Student: How can a nanobody grip a site where hydrophobic side chains lie among charged and polar ones? The target is a bacterial putative translation initiation inhibitor of the yjgF family.

Target sequence: MGDMVWVSGQVGVDADMKPAQGMQAQAQIAFECLKRVLEEAGASLADVVELTTFHTDLHGDIDAFVAVKDQYFPSRYPSWSAVGVTQLALHGLLIEIRAMAVAGSGEE

Starting nanobody: EVQLVESGGGLVQPGGSLRLSCAASGFTNGIYIAAWFRQAPGKEREFVAESFLAFPPKYGASVVGRFTMSRDDSKNTVYLQMNSLRAEDTAVYYCAARDLAELKGVYDYWGQGTLVTVSS

Backbone model:
Amino acid sequence: MGDMVWVSGQVGVDADMKPAQGMQAQAQIAFECLKRVLEEAGASLADVVELTTFHTDLHGDIDAFVAVKDQYFPSRYPSWSAVGVTQLALHGLLIEIRAMAVAGSGEE
Amino acid sequence: EVQLVESGGGLVQPGGSLRLSCAASGFTNGIYIAAWFRQAPGKEREFVAESFLAFPPKYGASVVGRFTMSRDDSKNTVYLQMNSLRAEDTAVYYCAARDLAELKGVYDYWGQGTLVTVSS
């Protein structure tokens, strides 16, 4: 099994820790952050094997979230758990994503 | 209305330097992802550099080590510092940005371009 990469939760904030407006913006920022953290560790989004997502309004925003997620995982889907929570660390956060990857596992 | 306006292009000798600027306005969520591309006459558009938040910028293989991308969020502006310029760097340079209010996954907005000519 290749090297395991555990990625801390990613959220959709700007450089001042202010949440972006809307699920589409927050989720895209969170996935772009995830992508770059993985690349710094020698992995890629294709190597993600497990994805856990935390939603402050799961049933209200899940369709919008899935539309974003499908752009980042278009052909290989990681094991995914979506969990509704009452709050995340910053007021205004809609989503937090956490991932585990196995470097090189997305080849082929 | 979203606008990207490049400036700083011109004529420069080989080995010289130029700094390009791209001023942005009209974005709902500000600029999170911005990039520089270039297109030489008769060639396909080539990736030059990308900036995302506080992450180290990404560079195309042909410019890594010579070009530096930076940003000033207070001015909503991104920069491309071009050093050790070569004749093959002659191109129109475009600023591009992704509008995170739209779900397209590509660069949605492009400037008009600024011409850089590297010639003796």

Tutor: It must cover the greasy patches while giving the polar groups partners. The structures and binding outcomes here are computed predictions, not measurements. Numbering runs sequentially along each chain, with no antibody scheme. Each candidate is compared with the template, the best design so far.

Student: Take the binder substitutions Tyr32Asn and Leu100Val. Tyr32 in CDR1 touches the target's Asp14 and Ile29. Leu100 in CDR3 contacts target Ala25, Gln28 and Ile29, and its backbone hydrogen-bonds to Gln28.

Tutor: The pair scores below the template, with no reliable pose. Both side chains shrink, possibly uncovering Ile29, but neither can be blamed alone.

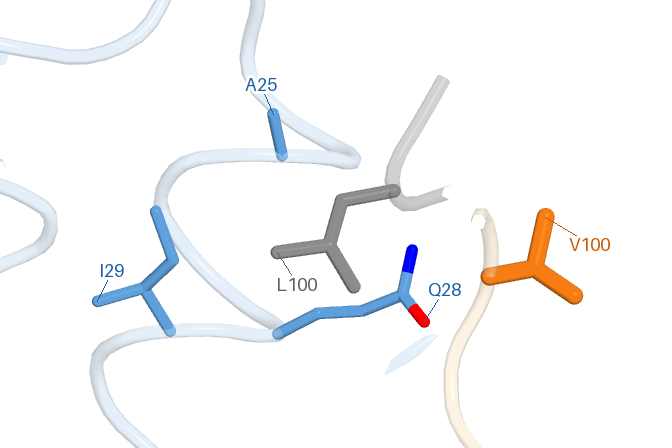
Leu100Val overlaid on the earlier pose near Ala25, Gln28 and Ile29, with the old side chain gray, the new one orange and the target blue. These views use one predicted model apiece and draw its polar contacts as dashes; a bond that most other predictions lack is treated as absent in the text.

Student: What about Ala101Leu in CDR3? The alanine only grazes target Gln24.

Tutor: It scores below the template, and its placement is uncertain. There may be too little room for leucine.

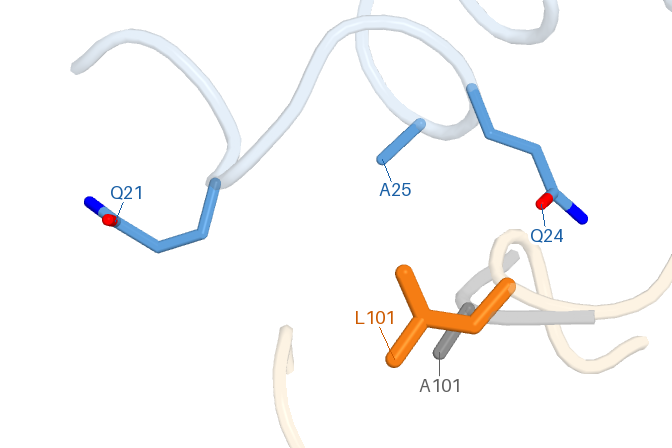
Ala101Leu near target Gln21, Gln24 and Ala25.

Student: Suppose Tyr32Ser replaces the ring against target Asp14 and Ile29, while Gly105Leu changes a CDR3 residue that brushes target Gln71.

Tutor: That scores about level, so the template stays. Ser32 hardly reaches Ile29, while Leu105 meets target Gln71 and Tyr72. Binder Thr28 and Asp73 gain contacts with target Gln21 and Ala15 respectively, and binder Leu103 loses Gln28. Gains and losses may cancel.

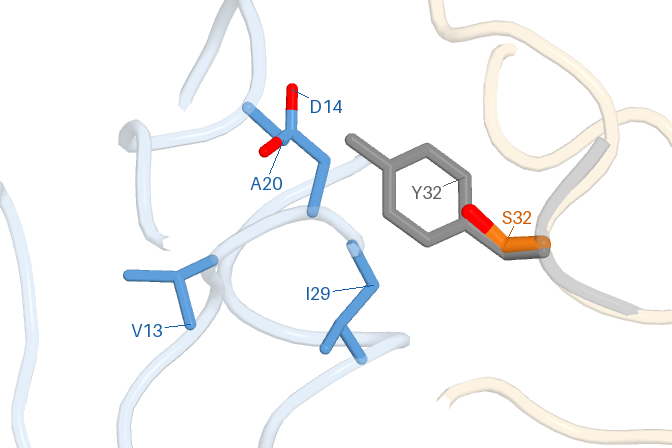
Tyr32Ser near target Val13, Asp14, Ala20 and Ile29.

Student: In CDR2, Leu53 rests against target Asp14. How does Leu53Phe fare?

Tutor: Below the template, without a dependable pose. Perhaps a larger, wholly nonpolar ring crowds polar groups without offering them a partner.

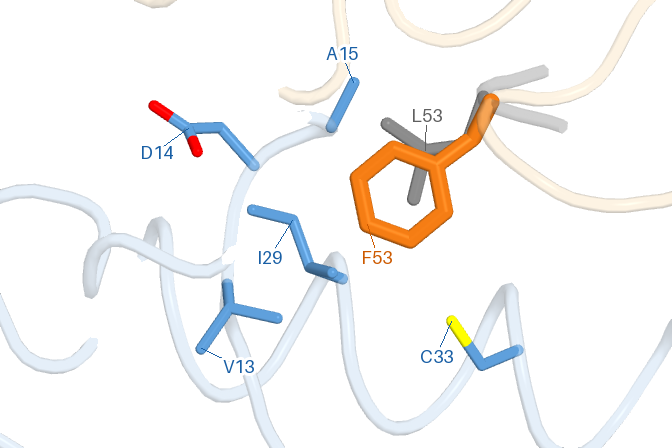
Leu53Phe near target Val13, Asp14, Ala15, Ile29 and Cys33.

Student: And Leu100Ala, at the leucine lying over target Ala25, Gln28 and Ile29?

Tutor: This candidate scores below the template and finds no convincing placement. Alanine retains the backbone that bonds to Gln28, so the lost hydrophobic bulk is the likely cause.

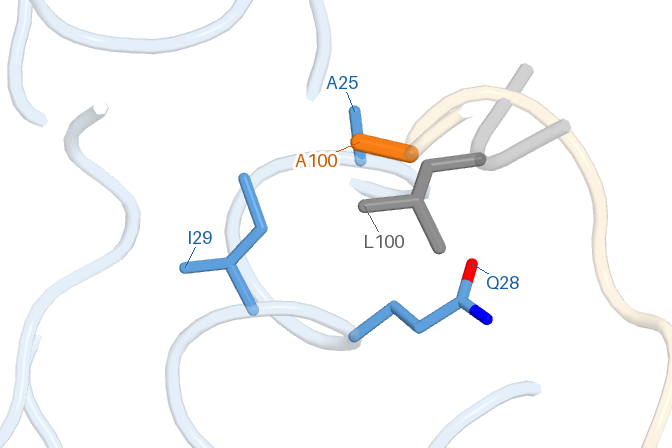
Leu100Ala near target Ala25, Gln28 and Ile29.

Student: Lys58 in CDR2 forms a salt bridge with target Glu39, close to the like charge of target Arg36. What does Lys58Arg do?

Tutor: The score hardly moves, and the template keeps lysine. Arginine preserves the bridge and leans on Arg36, but the repulsion presumably persists.

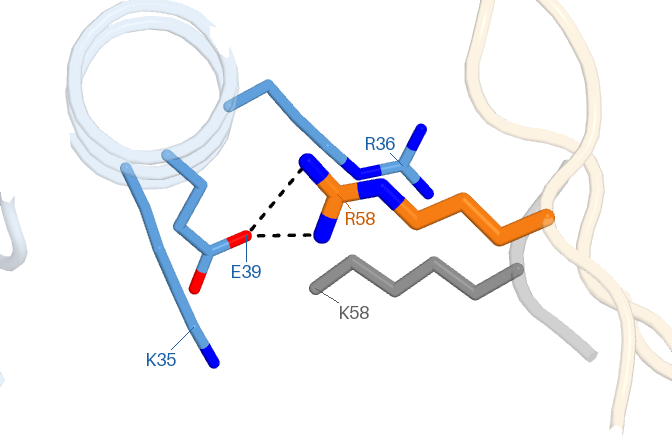
Lys58Arg near target Lys35, Arg36 and Glu39.

Student: Consider Phe52Trp with Arg98Lys. Phe52 in CDR2 covers target Ile29, Glu32, Cys33 and Arg36. Arg98 in CDR3 hydrogen-bonds to target Gln28 and Tyr72 and forms a salt bridge with Glu32.

Tutor: Together they score below the template, leaving the pose unresolved. Tryptophan may be too large, or lysine unable to reproduce arginine's fan of hydrogen bonds.

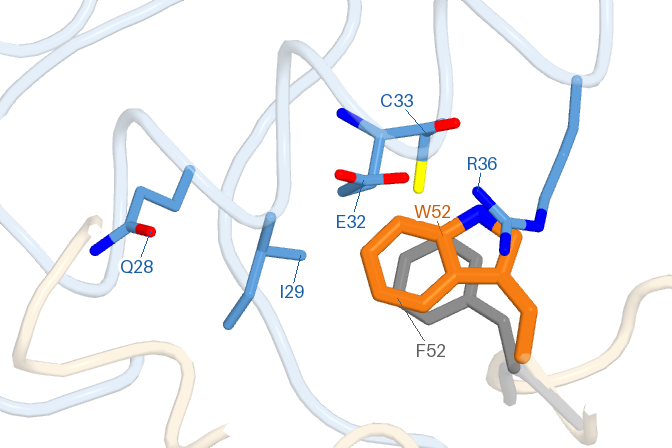
Phe52Trp overlaid on the earlier pose near target Gln28, Ile29, Glu32, Cys33 and Arg36.

Student: Leu103 in CDR3 nestles among target Gln28, Ala67, Val68 and Gln71. What happens with Leu103Gln?

Tutor: It scores below the template, and no clear pose emerges. An amide probably suits the nonpolar surface of Ala67 and Val68 poorly.

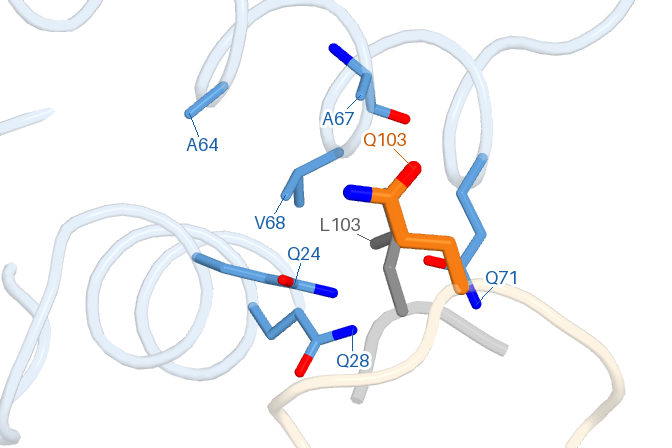
Leu103Gln near target Gln24, Gln28, Ala64, Ala67, Val68 and Gln71.

Student: How about Asn29Gln with Leu53Tyr? Asn29 in CDR1 hydrogen-bonds to the backbone of target Gln21, and Leu53 touches target Asp14.

Tutor: This pair scores far above the template and replaces it. Gln29 keeps the hydrogen bond and also lies against Gln21. Tyr53 retains Asp14 and adds a hydrogen bond to the backbone of target Val13. Binder Ile31 now meets target Asp14, Ala20 and Ile29, while Tyr32 loses its contacts and Phe52 leaves Ile29. The contrast with phenylalanine suggests that tyrosine's hydroxyl matters, although Gln29 may share the credit.

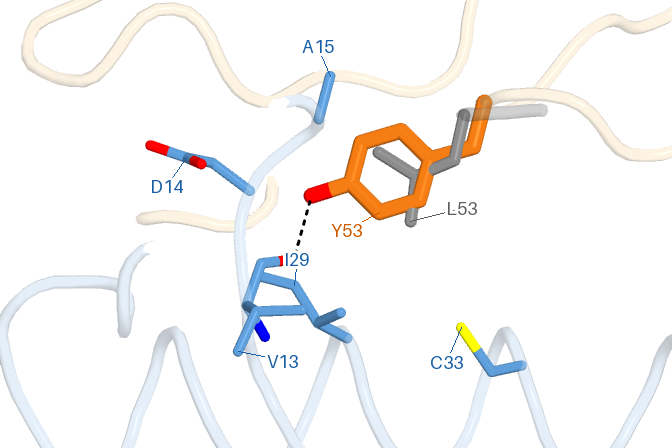
Leu53Tyr near target Val13, Asp14, Ala15, Ile29 and Cys33.

Student: In this template, Leu103 contacts target Gln24, Ala67, Val68 and Gln71. What of Leu103Pro?

Tutor: It scores far below, with no trustworthy pose. Proline is shorter and constrains the backbone, so it may spoil both the packing and the loop's shape.

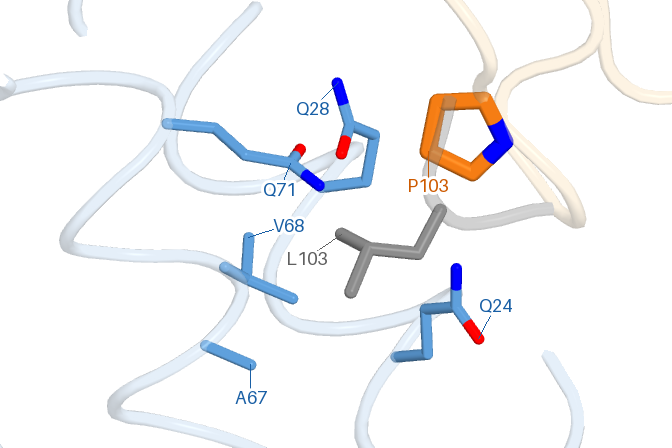
Leu103Pro near target Gln24, Gln28, Ala67, Val68 and Gln71.

Student: Its neighbor Lys104 only skims target Gln28 and Gln71. And Lys104Asn?

Tutor: That lands far below the template, with an uncertain placement. Such light contacts don't explain the drop.

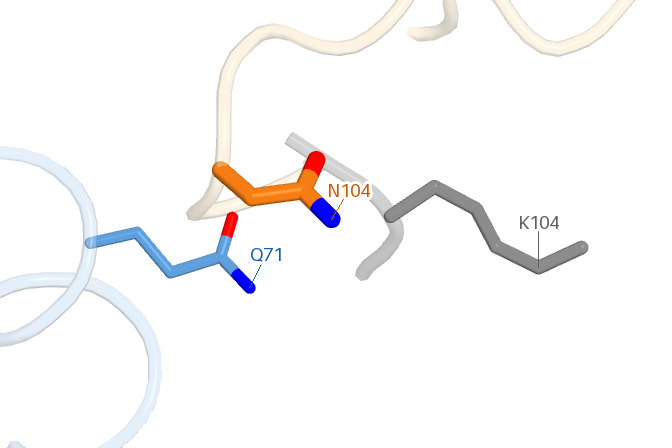
Lys104Asn overlaid on the earlier pose near target Gln71.

Student: Ile33 in CDR1 sits against target Glu32. How does Ile33Asp compare?

Tutor: It scores far below the template, and the pose is unsettled. Placing one carboxylate beside another, while removing hydrophobic surface, is a plausible cause.

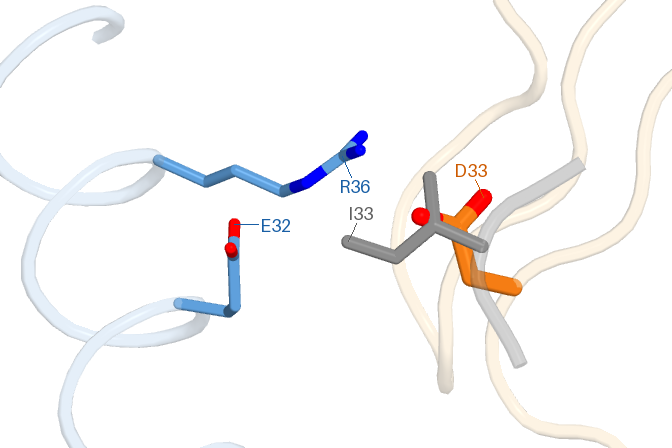
Ile33Asp near target Glu32 and Arg36.

Student: Now pair Phe52Trp with Pro56Arg in CDR2. Phe52 contacts target Glu32 and Arg36, and Pro56 just reaches target Glu40.

Tutor: The candidate scores far below the template and lacks a credible pose. Tryptophan has now appeared in two losing pairs, though never alone. Removing proline might also loosen the loop.

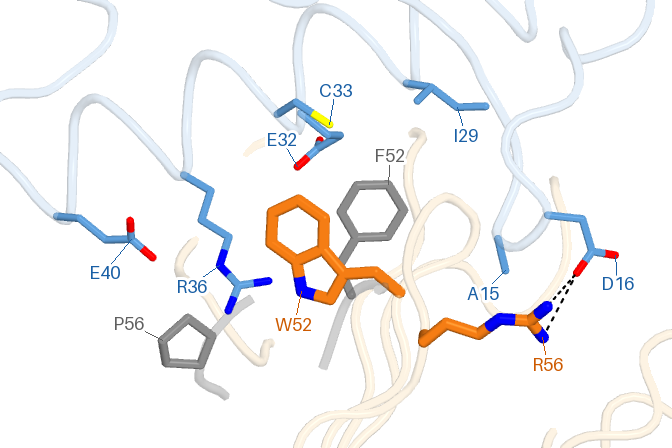
Phe52Trp and Pro56Arg near target Ile29, Glu32, Cys33, Arg36 and Glu40.

Student: What about Ile31Lys with Glu50Asp? Ile31 in CDR1 touches target Asp14, Ala20 and Ile29, and Glu50 in CDR2 makes a salt bridge with target Arg36.

Tutor: They score far below the template, with no firm placement. Lysine brings charge to a partly greasy patch, and aspartate may fall short of Arg36. Either could be responsible.

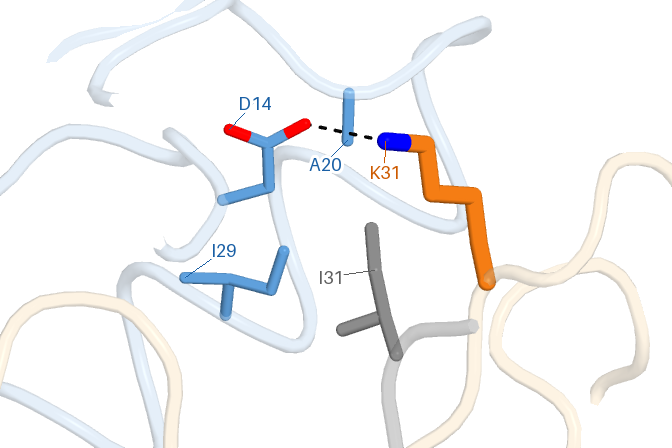
Ile31Lys near target Asp14, Ala20 and Ile29.

Student: Tyr32 now has no consistent contact with the target. What does Tyr32Phe do?

Tutor: It scores above the template and is carried forward. Phe32 makes no lasting contact either, though binder Leu103 regains target Gln28. The contacts offer little explanation, and the effect may be indirect, through loop shape.

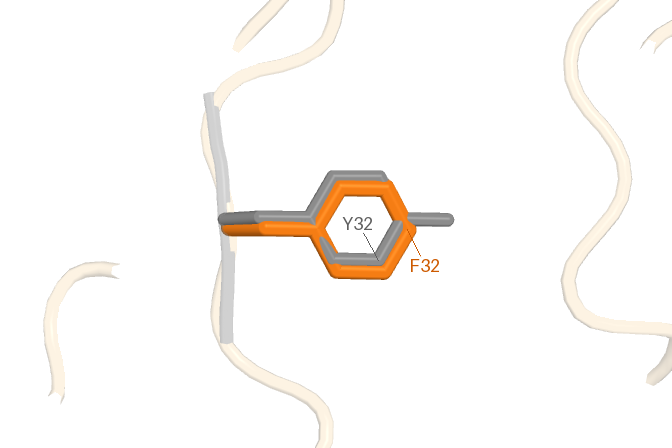
Tyr32Phe, with no target residue close enough to be drawn.

Student: Consider Ile31Phe with Tyr53Ile. Ile31 lies against target Asp14 and Ile29, while Tyr53 touches Asp14 and hydrogen-bonds to the backbone of target Val13.

Tutor: This scores far below the template. Phe31 keeps both contacts and adds target Ala20, and binder Phe52 regains Ile29. But Ile53 merely brushes target Val13 and Cys33, and binder Arg98 loses its bond to Gln28. The missing hydrogen bonds may outweigh the extra packing, though neither substitution is isolated.

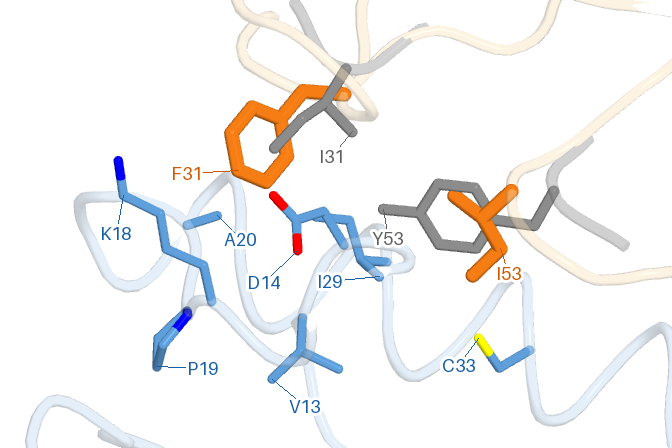
Ile31Phe and Tyr53Ile near target Val13, Asp14, Ala20, Ile29 and Cys33.

Student: Which design is best overall?

Tutor: The one carrying Asn29Gln, Tyr32Phe and Leu53Tyr. It scores far above the start, with moderate confidence in its predicted interface.

Final nanobody: EVQLVESGGGLVQPGGSLRLSCAASGFTQGIFIAAWFRQAPGKEREFVAESFYAFPPKYGASVVGRFTMSRDDSKNTVYLQMNSLRAEDTAVYYCAARDLAELKGVYDYWGQGTLVTVSS

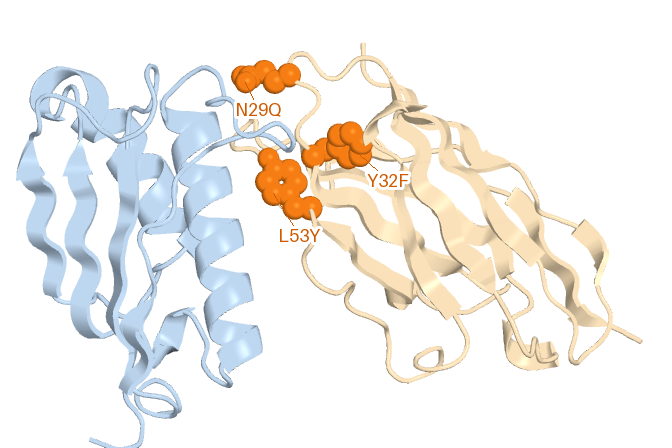
The final complex, with the target pale blue, the binder pale orange and side chains that differ from the start as orange spheres.

Student: So what does this target want from a binder?

Tutor: The predictions favor hydrophobic cover anchored by well-placed polar groups. Along the target's helices, that means binder Leu100 over Ile29, Leu103 against Ala67 and Val68, and Ile33 beside Glu32. Binder Phe52 and Phe55 add aromatic packing around Arg36, while Arg98, Glu50 and a positive residue at 58 pair with target Glu32, Arg36 and Glu39 respectively. The CDR3 backbone bonds to target Gln24 and Gln28.

At the target's loops, they favor binder Gln29 and Tyr53 together, bonding to the backbones of Gln21 and Val13, with Ile31 against Asp14. Phenylalanine is preferred to tyrosine at binder position 32 once that side chain leaves the interface.

They disfavor shrinking Leu100, enlarging Ala101, glutamine or proline at 103, asparagine at 104, aspartate at 33 and phenylalanine at 53. Tryptophan at 52 and the replacements tried at 31, 50, 56 and 98 are also suspect, but that evidence comes only from pairs.